# Side-chain replacements in a minibinder against a cupin barrel domain

A site built largely from loops poses an awkward chemical problem: proline rings, exposed backbone groups and charges of both signs lie close together, and each calls for a different partner. The target here was a Cupin 2 conserved barrel domain-containing protein from Alphaproteobacteria, and the binder was a helical miniprotein of 92 residues. All structures and changes in binding came from computation on predicted interfaces, and none was measured.

Target sequence: MKYLRLYADENGESHFEELEAEFDMALYAPPAPAFGVSAPVGTTRYVMVHFPAGWDSELHPAPRRQLFVMLSGRFQGETSGGAVMDLGPGDVILMEDTTGRGHAARTLGGTEVHALMVHLE

Starting binder sequence: GTARFQALANEAWWDVAQEASMRAQRTLSPEGAQRVLAEIREQTRRFQRLLRSAPARGQDELLARILAVRDDPSLSPREKLRRILAILEAAQ

Computed backbone of the complex, before any changes:
Amino acid sequence: MKYLRLYADENGESHFEELEAEFDMALYAPPAPAFGVSAPVGTTRYVMVHFPAGWDSELHPAPRRQLFVMLSGRFQGETSGGAVMDLGPGDVILMEDTTGRGHAARTLGGTEVHALMVHLE
Amino acid sequence: GTARFQALANEAWWDVAQEASMRAQRTLSPEGAQRVLAEIREQTRRFQRLLRSAPARGQDELLARILAVRDDPSLSPREKLRRILAILEAAQ
């Protein structure tokens, strides 16, 4: 499963990179049959978030390491260097630009956006 | 290091700012809440500039002072923001 990472380099500039989730077959919830499970990651809390249509931000760092999961709408992320990534339902970003200039984001096409944000340890 | 300082100070700031904004929206008129939210946005821009220019020396002590303000139950969230800014301004 492919997803994105947003990170800060040593100069404080943010970048996207592509990640791939690796799955091992696990007997996760017996007596249910085995299914694929990725490596576990510690979390603290999750929140549902809503961005109204026309929402637009200037550059800011991620407040903490967090997973951003698009549920509905169209969204655009932008790095400090101006690289853009359009996001739709099912897209996932591991947000790790907790230092530096951070990223900008905006809703697209007059849509509102609903997403799940999971805070990581 | 500087990366750890920025990450932890950012997290502390965002936690306090979120609480300040939620409290303003719950307790003030819509107009009053909008003014507080605009103030918090401007304070955050200033915080980010000060954080990026903070001296490399003494960051452990600066962070400890910032976290102590965050965790002080006697301070309102808005007072916490002002105090964190003052700590960073004095360190310039």

In the starting model, the binder's first helix placed Gln6 against target Thr99, Asn10 at the backbone of Thr98, Trp14 on Pro63, and Glu11 and Asp15 at Arg64. From the second helix, binder Arg45 paired with target Glu58, and Gln48 rested on Pro61. Each trial altered the best design so far, called the incumbent. Replacements always refer to binder residues.

## 1. Ala7→Glu + Glu11→Gln

Binder Ala7 only grazed target Thr98 and Thr99, while Glu11 lay against Arg64. For this pair, predicted binding to the target was about steady, and the incumbent stood. The variant could not be placed reliably, so it was unclear whether both replacements were tolerated or one offset the other.

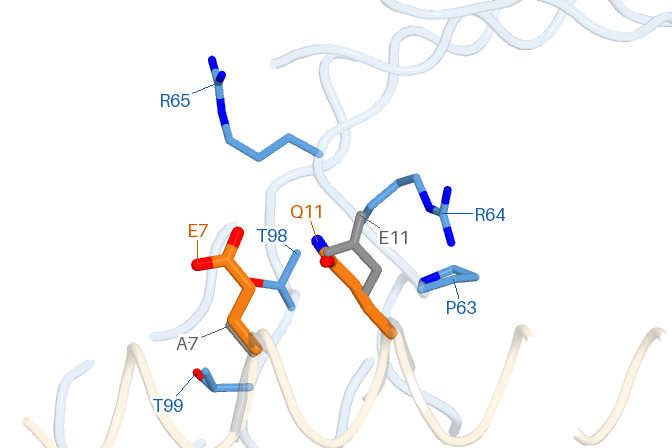
Ala7→Glu + Glu11→Gln near target Pro63, Arg64, Thr98 and Thr99, with old side chains gray, new ones orange and target residues blue. In every panel, a dashed line is a polar contact in that particular model; a bond that most other predictions lack is treated as absent in the text.

## 2. Asn10→Tyr + Arg45→Gln

Binder Asn10 hydrogen-bonded to the backbone of target Thr98, and binder Arg45 formed a salt bridge with Glu58. When both replacements were applied, contact with the target was predicted to weaken. No dependable arrangement emerged. Tyrosine lacks asparagine's compact amide and glutamine lacks arginine's charge, so either could have been responsible.

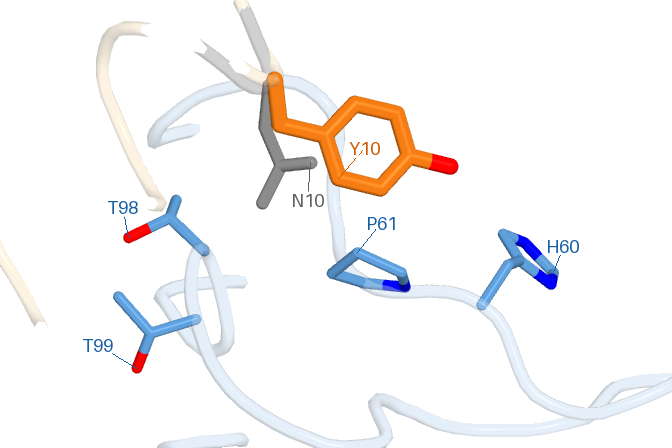
Asn10→Tyr, laid onto the earlier design's pose, near target His60, Pro61, Thr98 and Thr99.

## 3. Ala7→Leu

Binder Ala7 sat at the fringe of target Thr98 and Thr99. The leucine variant, set against the incumbent, was a weaker predicted binder, and its position was uncertain. A branched hydrocarbon may suit this polar loop poorly. Size alone seemed an insufficient explanation, since glutamate had been accommodated in trial 1, albeit with a second replacement.

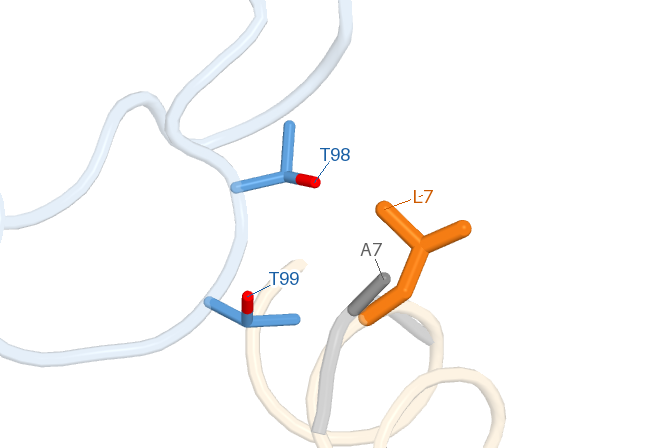
Ala7→Leu beside target Thr98 and Thr99.

## 4. Ala3→Arg + Arg41→Gly

Both binder residues were peripheral, with Ala3 brushing target Thr99 and Arg41 brushing Glu58. The computation gave essentially unaltered binding, and neither replacement was kept. Without a trustworthy model of the complex, little could be inferred beyond the apparent tolerance of these outlying positions.

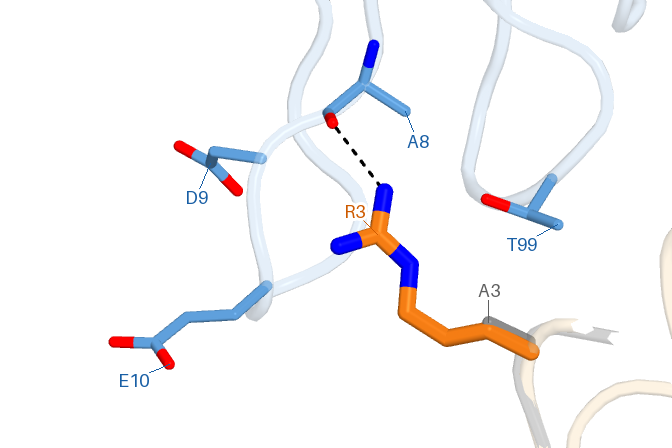
Ala3→Arg near target Ala8, Asp9, Glu10 and Thr99.

## 5. Ala7→Lys + Asp15→Ser

Binder Ala7 made marginal contact with target Thr98 and Thr99, whereas Asp15 held a salt bridge to Arg64. For this combination, modelled binding was lower, and the geometry remained unresolved. Serine cannot supply the charge that paired with Arg64, which was a plausible cause, although the lysine may also have contributed.

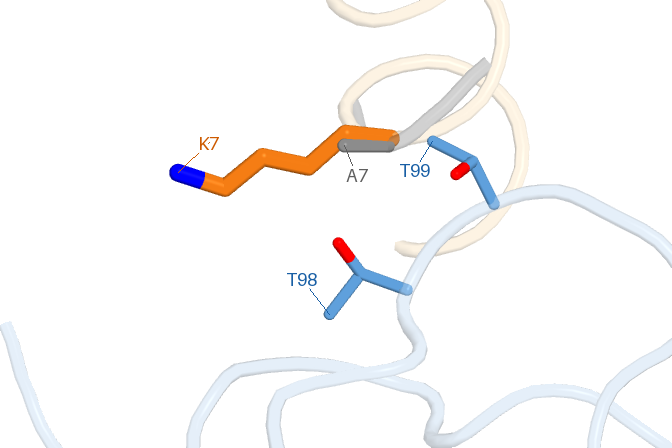
Ala7→Lys beside target Thr98 and Thr99.

## 6. Ala7→Leu + Trp14→Leu

Binder Ala7 bordered the target's Thr98 and Thr99, and the indole of Trp14 lay on Pro63. With both leucines in place, contact with the target was expected to weaken. The model settled on no clear orientation. Because Ala7→Leu had been unfavorable by itself, this trial could not establish the cost of removing the aromatic ring.

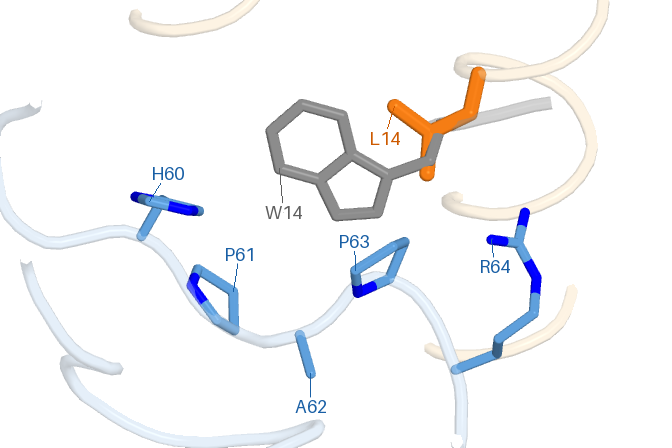
Trp14→Leu beside the target segment from His60 to Arg64.

## 7. Trp14→Ile + Asp15→Gln

These neighboring binder residues engaged neighboring target residues, Trp14 covering Pro63 and Asp15 pairing with Arg64. Set against the incumbent, the variant was computed to be a weaker binder, with no secure placement. Aromatic faces associate well with proline rings, and isoleucine offers no such face, while glutamine carries no charge. Either loss might have accounted for the result.

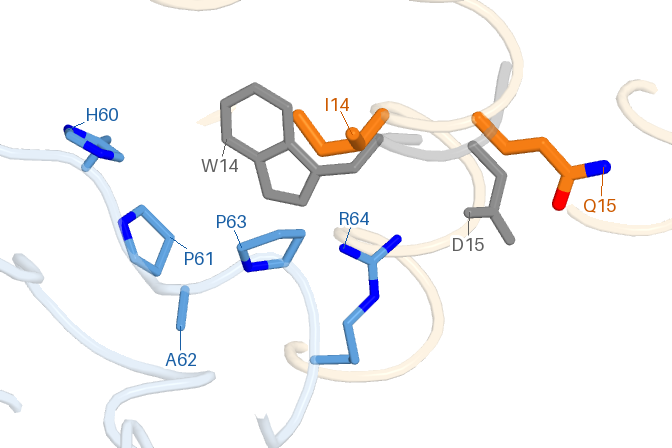
Trp14→Ile + Asp15→Gln beside target His60, Pro61, Ala62, Pro63 and Arg64.

## 8. Arg45→Asn

Binder Arg45 both leaned against target Glu58 and formed a salt bridge with it. Weaker binding was computed for this single replacement. The new contacts could not be determined, but asparagine is short and neutral, and probably provided neither the reach nor the attraction of arginine.

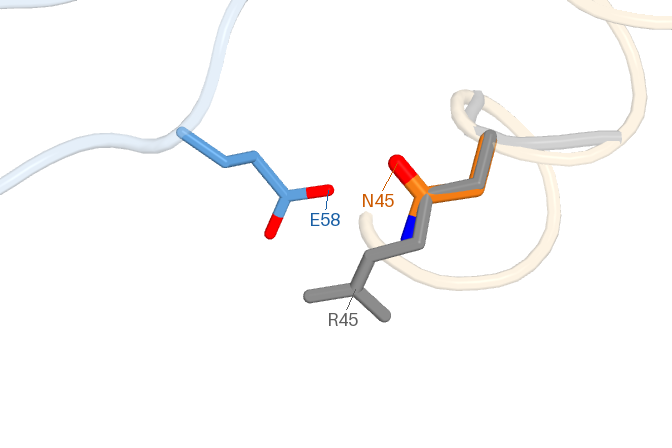
Arg45→Asn, laid onto the earlier design's pose, near target Glu58.

## 9. Glu11→Asp

Binder Glu11 lay along target Arg64. For Glu11→Asp, predicted binding was lower, and the docking was again ambiguous. The replacement preserved the charge and removed one methylene group, suggesting that a negative charge near Arg64 was not sufficient and that its placement mattered.

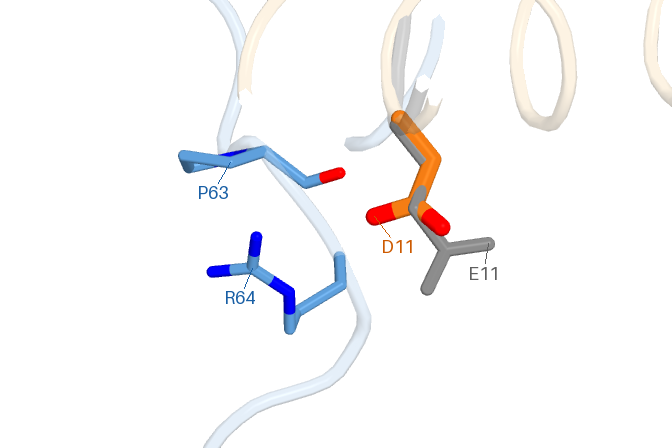
Glu11→Asp, laid onto the earlier design's pose, near target Pro63 and Arg64.

## 10. Glu11→Asn + Trp14→Tyr

Binder Glu11 rested against target Arg64, and Trp14 against Pro63. When these replacements were applied, contact with the target was predicted to strengthen greatly, and the variant became the incumbent.

Asn11 hydrogen-bonded to the backbone of target Pro63, while Tyr14 maintained the packing on that residue. Binder Asn10 gained contact with Pro61, although Gln6 lost a hydrogen bond to the backbone of Gly100. Asparagine resembles aspartate in size but can donate a hydrogen bond to a backbone carbonyl, which may explain the contrast with trial 9. The smaller aromatic ring may also have let the helix seat better, and the two contributions could not be separated.

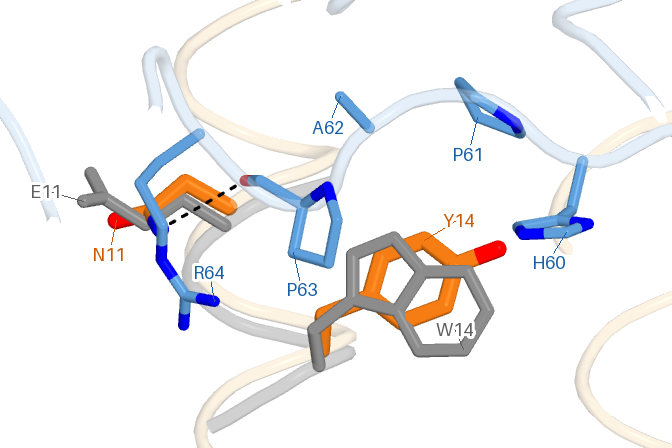
Glu11→Asn + Trp14→Tyr beside the target segment from His60 to Arg64.

## 11. Gln18→Leu + Arg45→Ile

In the new incumbent, binder Gln18 scarcely reached target Arg64, and binder Arg45 still paired with Glu58. The variant was a weaker predicted binder than its parent.

Leu18 only skimmed the target's own Arg45, and Ile45 found no stable partner. Salt bridges appeared from binder Asp15 to target Arg45 and from binder Arg41 to Glu58, while Asn10 exchanged its packing on Pro61 for a hydrogen bond to the Pro63 backbone. These adjustments apparently failed to compensate for the lost ion pair.

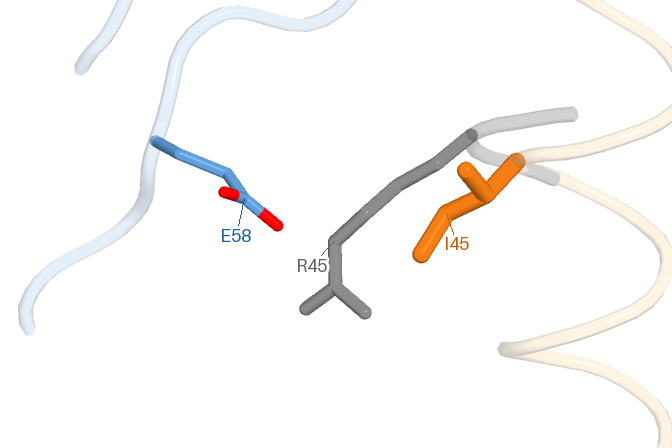
Arg45→Ile near target Glu58.

## 12. Gln6→Leu + Arg45→Lys

Binder Gln6 lay against target Thr99, and binder Arg45 bridged to Glu58. The computation indicated weaker binding. Yet Leu6 still met Thr99, Lys45 retained the salt bridge, and Asn10 added a hydrogen bond to the Pro63 backbone. The contacts therefore did not explain the decline, which could have come from either replacement.

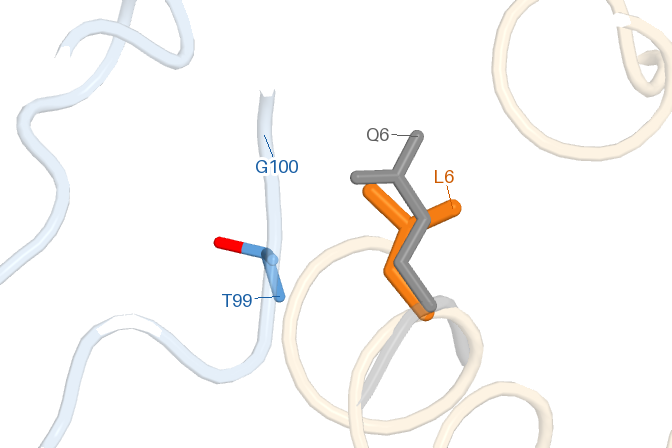
Gln6→Leu beside target Thr99 and Gly100.

## 13. Arg45→Gln

This time the binder's Arg45, the partner of target Glu58, was replaced with glutamine alone. For this variant, modelled binding was lower. Gln45 still reached Glu58 and hydrogen-bonded to it, so the likely deficit was the charge, for which a neutral amide was an incomplete substitute.

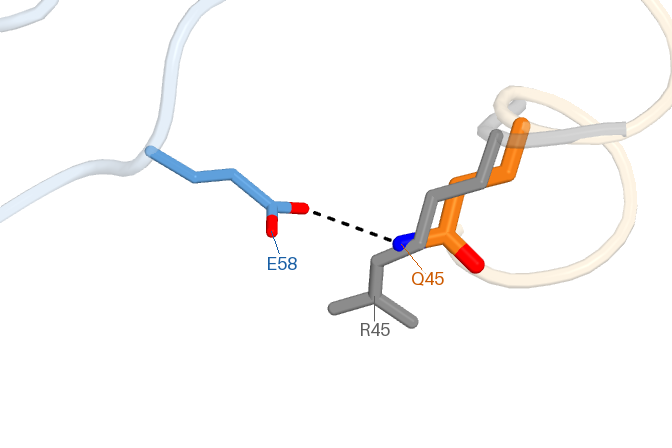
Arg45→Gln beside target Glu58.

## 14. Ala3→Arg + Asp15→Glu

Binder Ala3 lay at the edge of target Thr99, and Asp15 formed a salt bridge with Arg64. When the pair was introduced, contact with the target was expected to strengthen, and both replacements were carried forward.

Arg3 settled against target Glu10, whereas Glu15 retained only a glancing contact with Arg64. An arginine beside an acidic loop could have helped, but Ala3→Arg had brought no evident gain in the pairing of trial 4. Neither replacement could be credited alone.

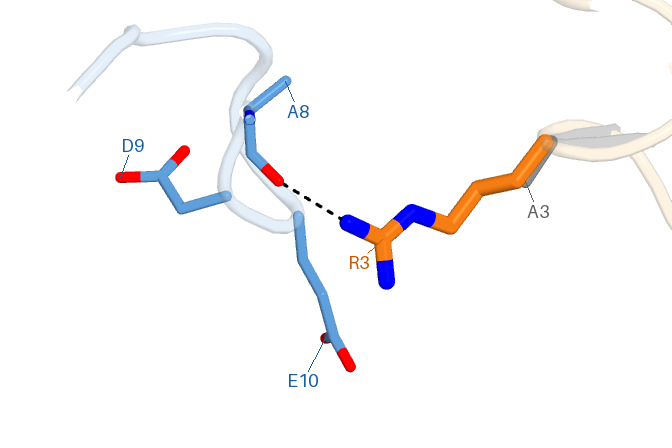
Ala3→Arg beside target Ala8, Asp9 and Glu10.

## 15. Tyr14→Gly

The ring of binder Tyr14 covered target Pro63. The glycine variant, set against the incumbent, was predicted to be a far weaker binder and could not be positioned with any certainty. Glycine removes the entire packing surface and also tends to destabilize helices, and both effects may have contributed.

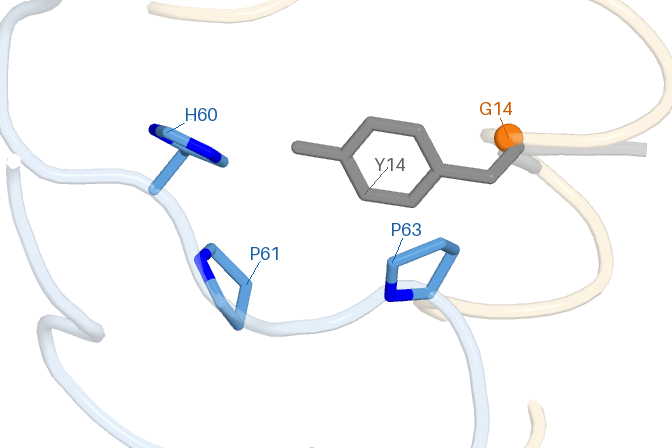
Tyr14→Gly near target His60, Pro61 and Pro63.

## 16. Asn10→Ser + Tyr14→Arg

Binder Asn10 now lay against target Pro61 and hydrogen-bonded to the backbones of Ala62 and Thr98, while Tyr14 rested on Pro63. Much weaker binding was computed, with no well-defined complex. Serine was probably too short to link the two loops, and arginine would have traded an aromatic face for a positive charge near target Arg64. Their separate costs remained unknown.

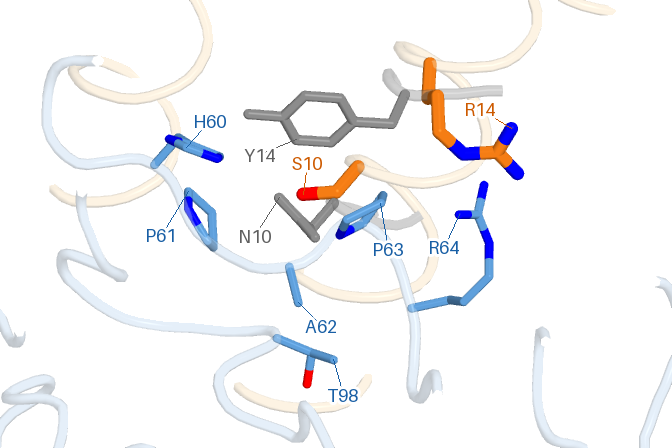
Asn10→Ser + Tyr14→Arg near target His60 to Arg64 and Thr98.

## 17. Arg45→Glu

Binder Arg45 supplied the positive partner for target Glu58. For the charge reversal, predicted binding was far lower. Glu45 placed its carboxylate close to that of Glu58, and binder Arg3 lost its contact with Glu10. Turning attraction into repulsion probably explained why this cost more than the neutral replacements had.

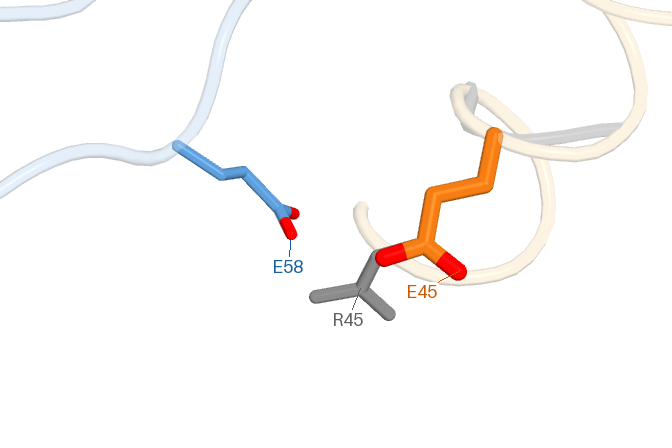
Arg45→Glu beside target Glu58.

## 18. Gln18→Trp

Binder Gln18 made only slight contact with target Pro63 and Arg64. When tryptophan was introduced, contact with the target was predicted to strengthen, and the variant became the incumbent.

Trp18 lay across target Arg45, Val47 and His119, all on strands, and binder Glu15 gained salt bridges to target Arg45 and Arg64. The broad indole probably covered a surface that glutamine, and the leucine of trial 11, could hardly reach. It may also have helped align Glu15 with the arginines.

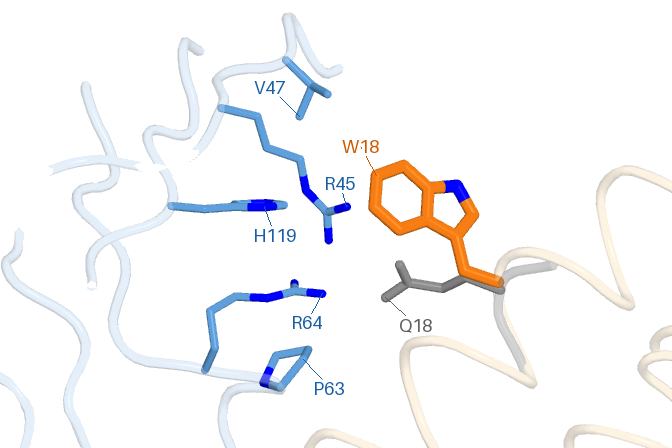
Gln18→Trp among target Arg45, Val47, Pro63, Arg64 and His119.

## What the target wants from a binder

The best design overall combined Ala3→Arg + Glu11→Asn + Trp14→Tyr + Asp15→Glu + Gln18→Trp. Its interface was modelled with confidence, and its predicted binding far exceeded that of the starting design.

Final binder sequence: GTRRFQALANNAWYEVAWEASMRAQRTLSPEGAQRVLAEIREQTRRFQRLLRSAPARGQDELLARILAVRDDPSLSPREKLRRILAILEAAQ

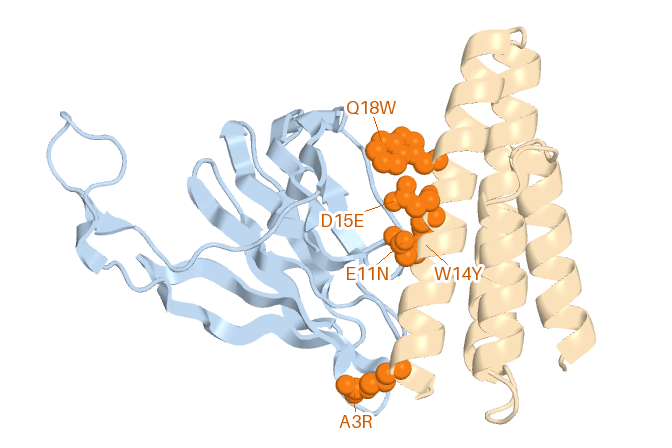
The final complex, with the target pale blue, the binder pale orange and side chains that differ from the start shown as orange spheres.

The predictions favored small amides at binder positions 10 and 11, where asparagines hydrogen-bonded to the target's loop backbone. They favored aromatic rings at 14 and 18, with tyrosine on Pro63 and tryptophan over target Arg45, Val47 and His119. They also favored complementary charges: an acid at 15 facing target Arg45 and Arg64, and arginine at binder position 45 facing Glu58. Binder Gln6 on Thr99 and Gln48 on Pro61 completed the interface, although neither was tested alone. Arg3 was retained but was not among the main final contacts.

Among single replacements, the predictions most strongly disfavored glycine at binder position 14 and an acid at 45. Neutral amides at 45, leucine at 7 and, in the starting design, aspartate at 11 also lowered predicted binding. Evidence from paired replacements was less direct, but argued against losing Asn10, the acid at 15 or an aromatic ring at 14.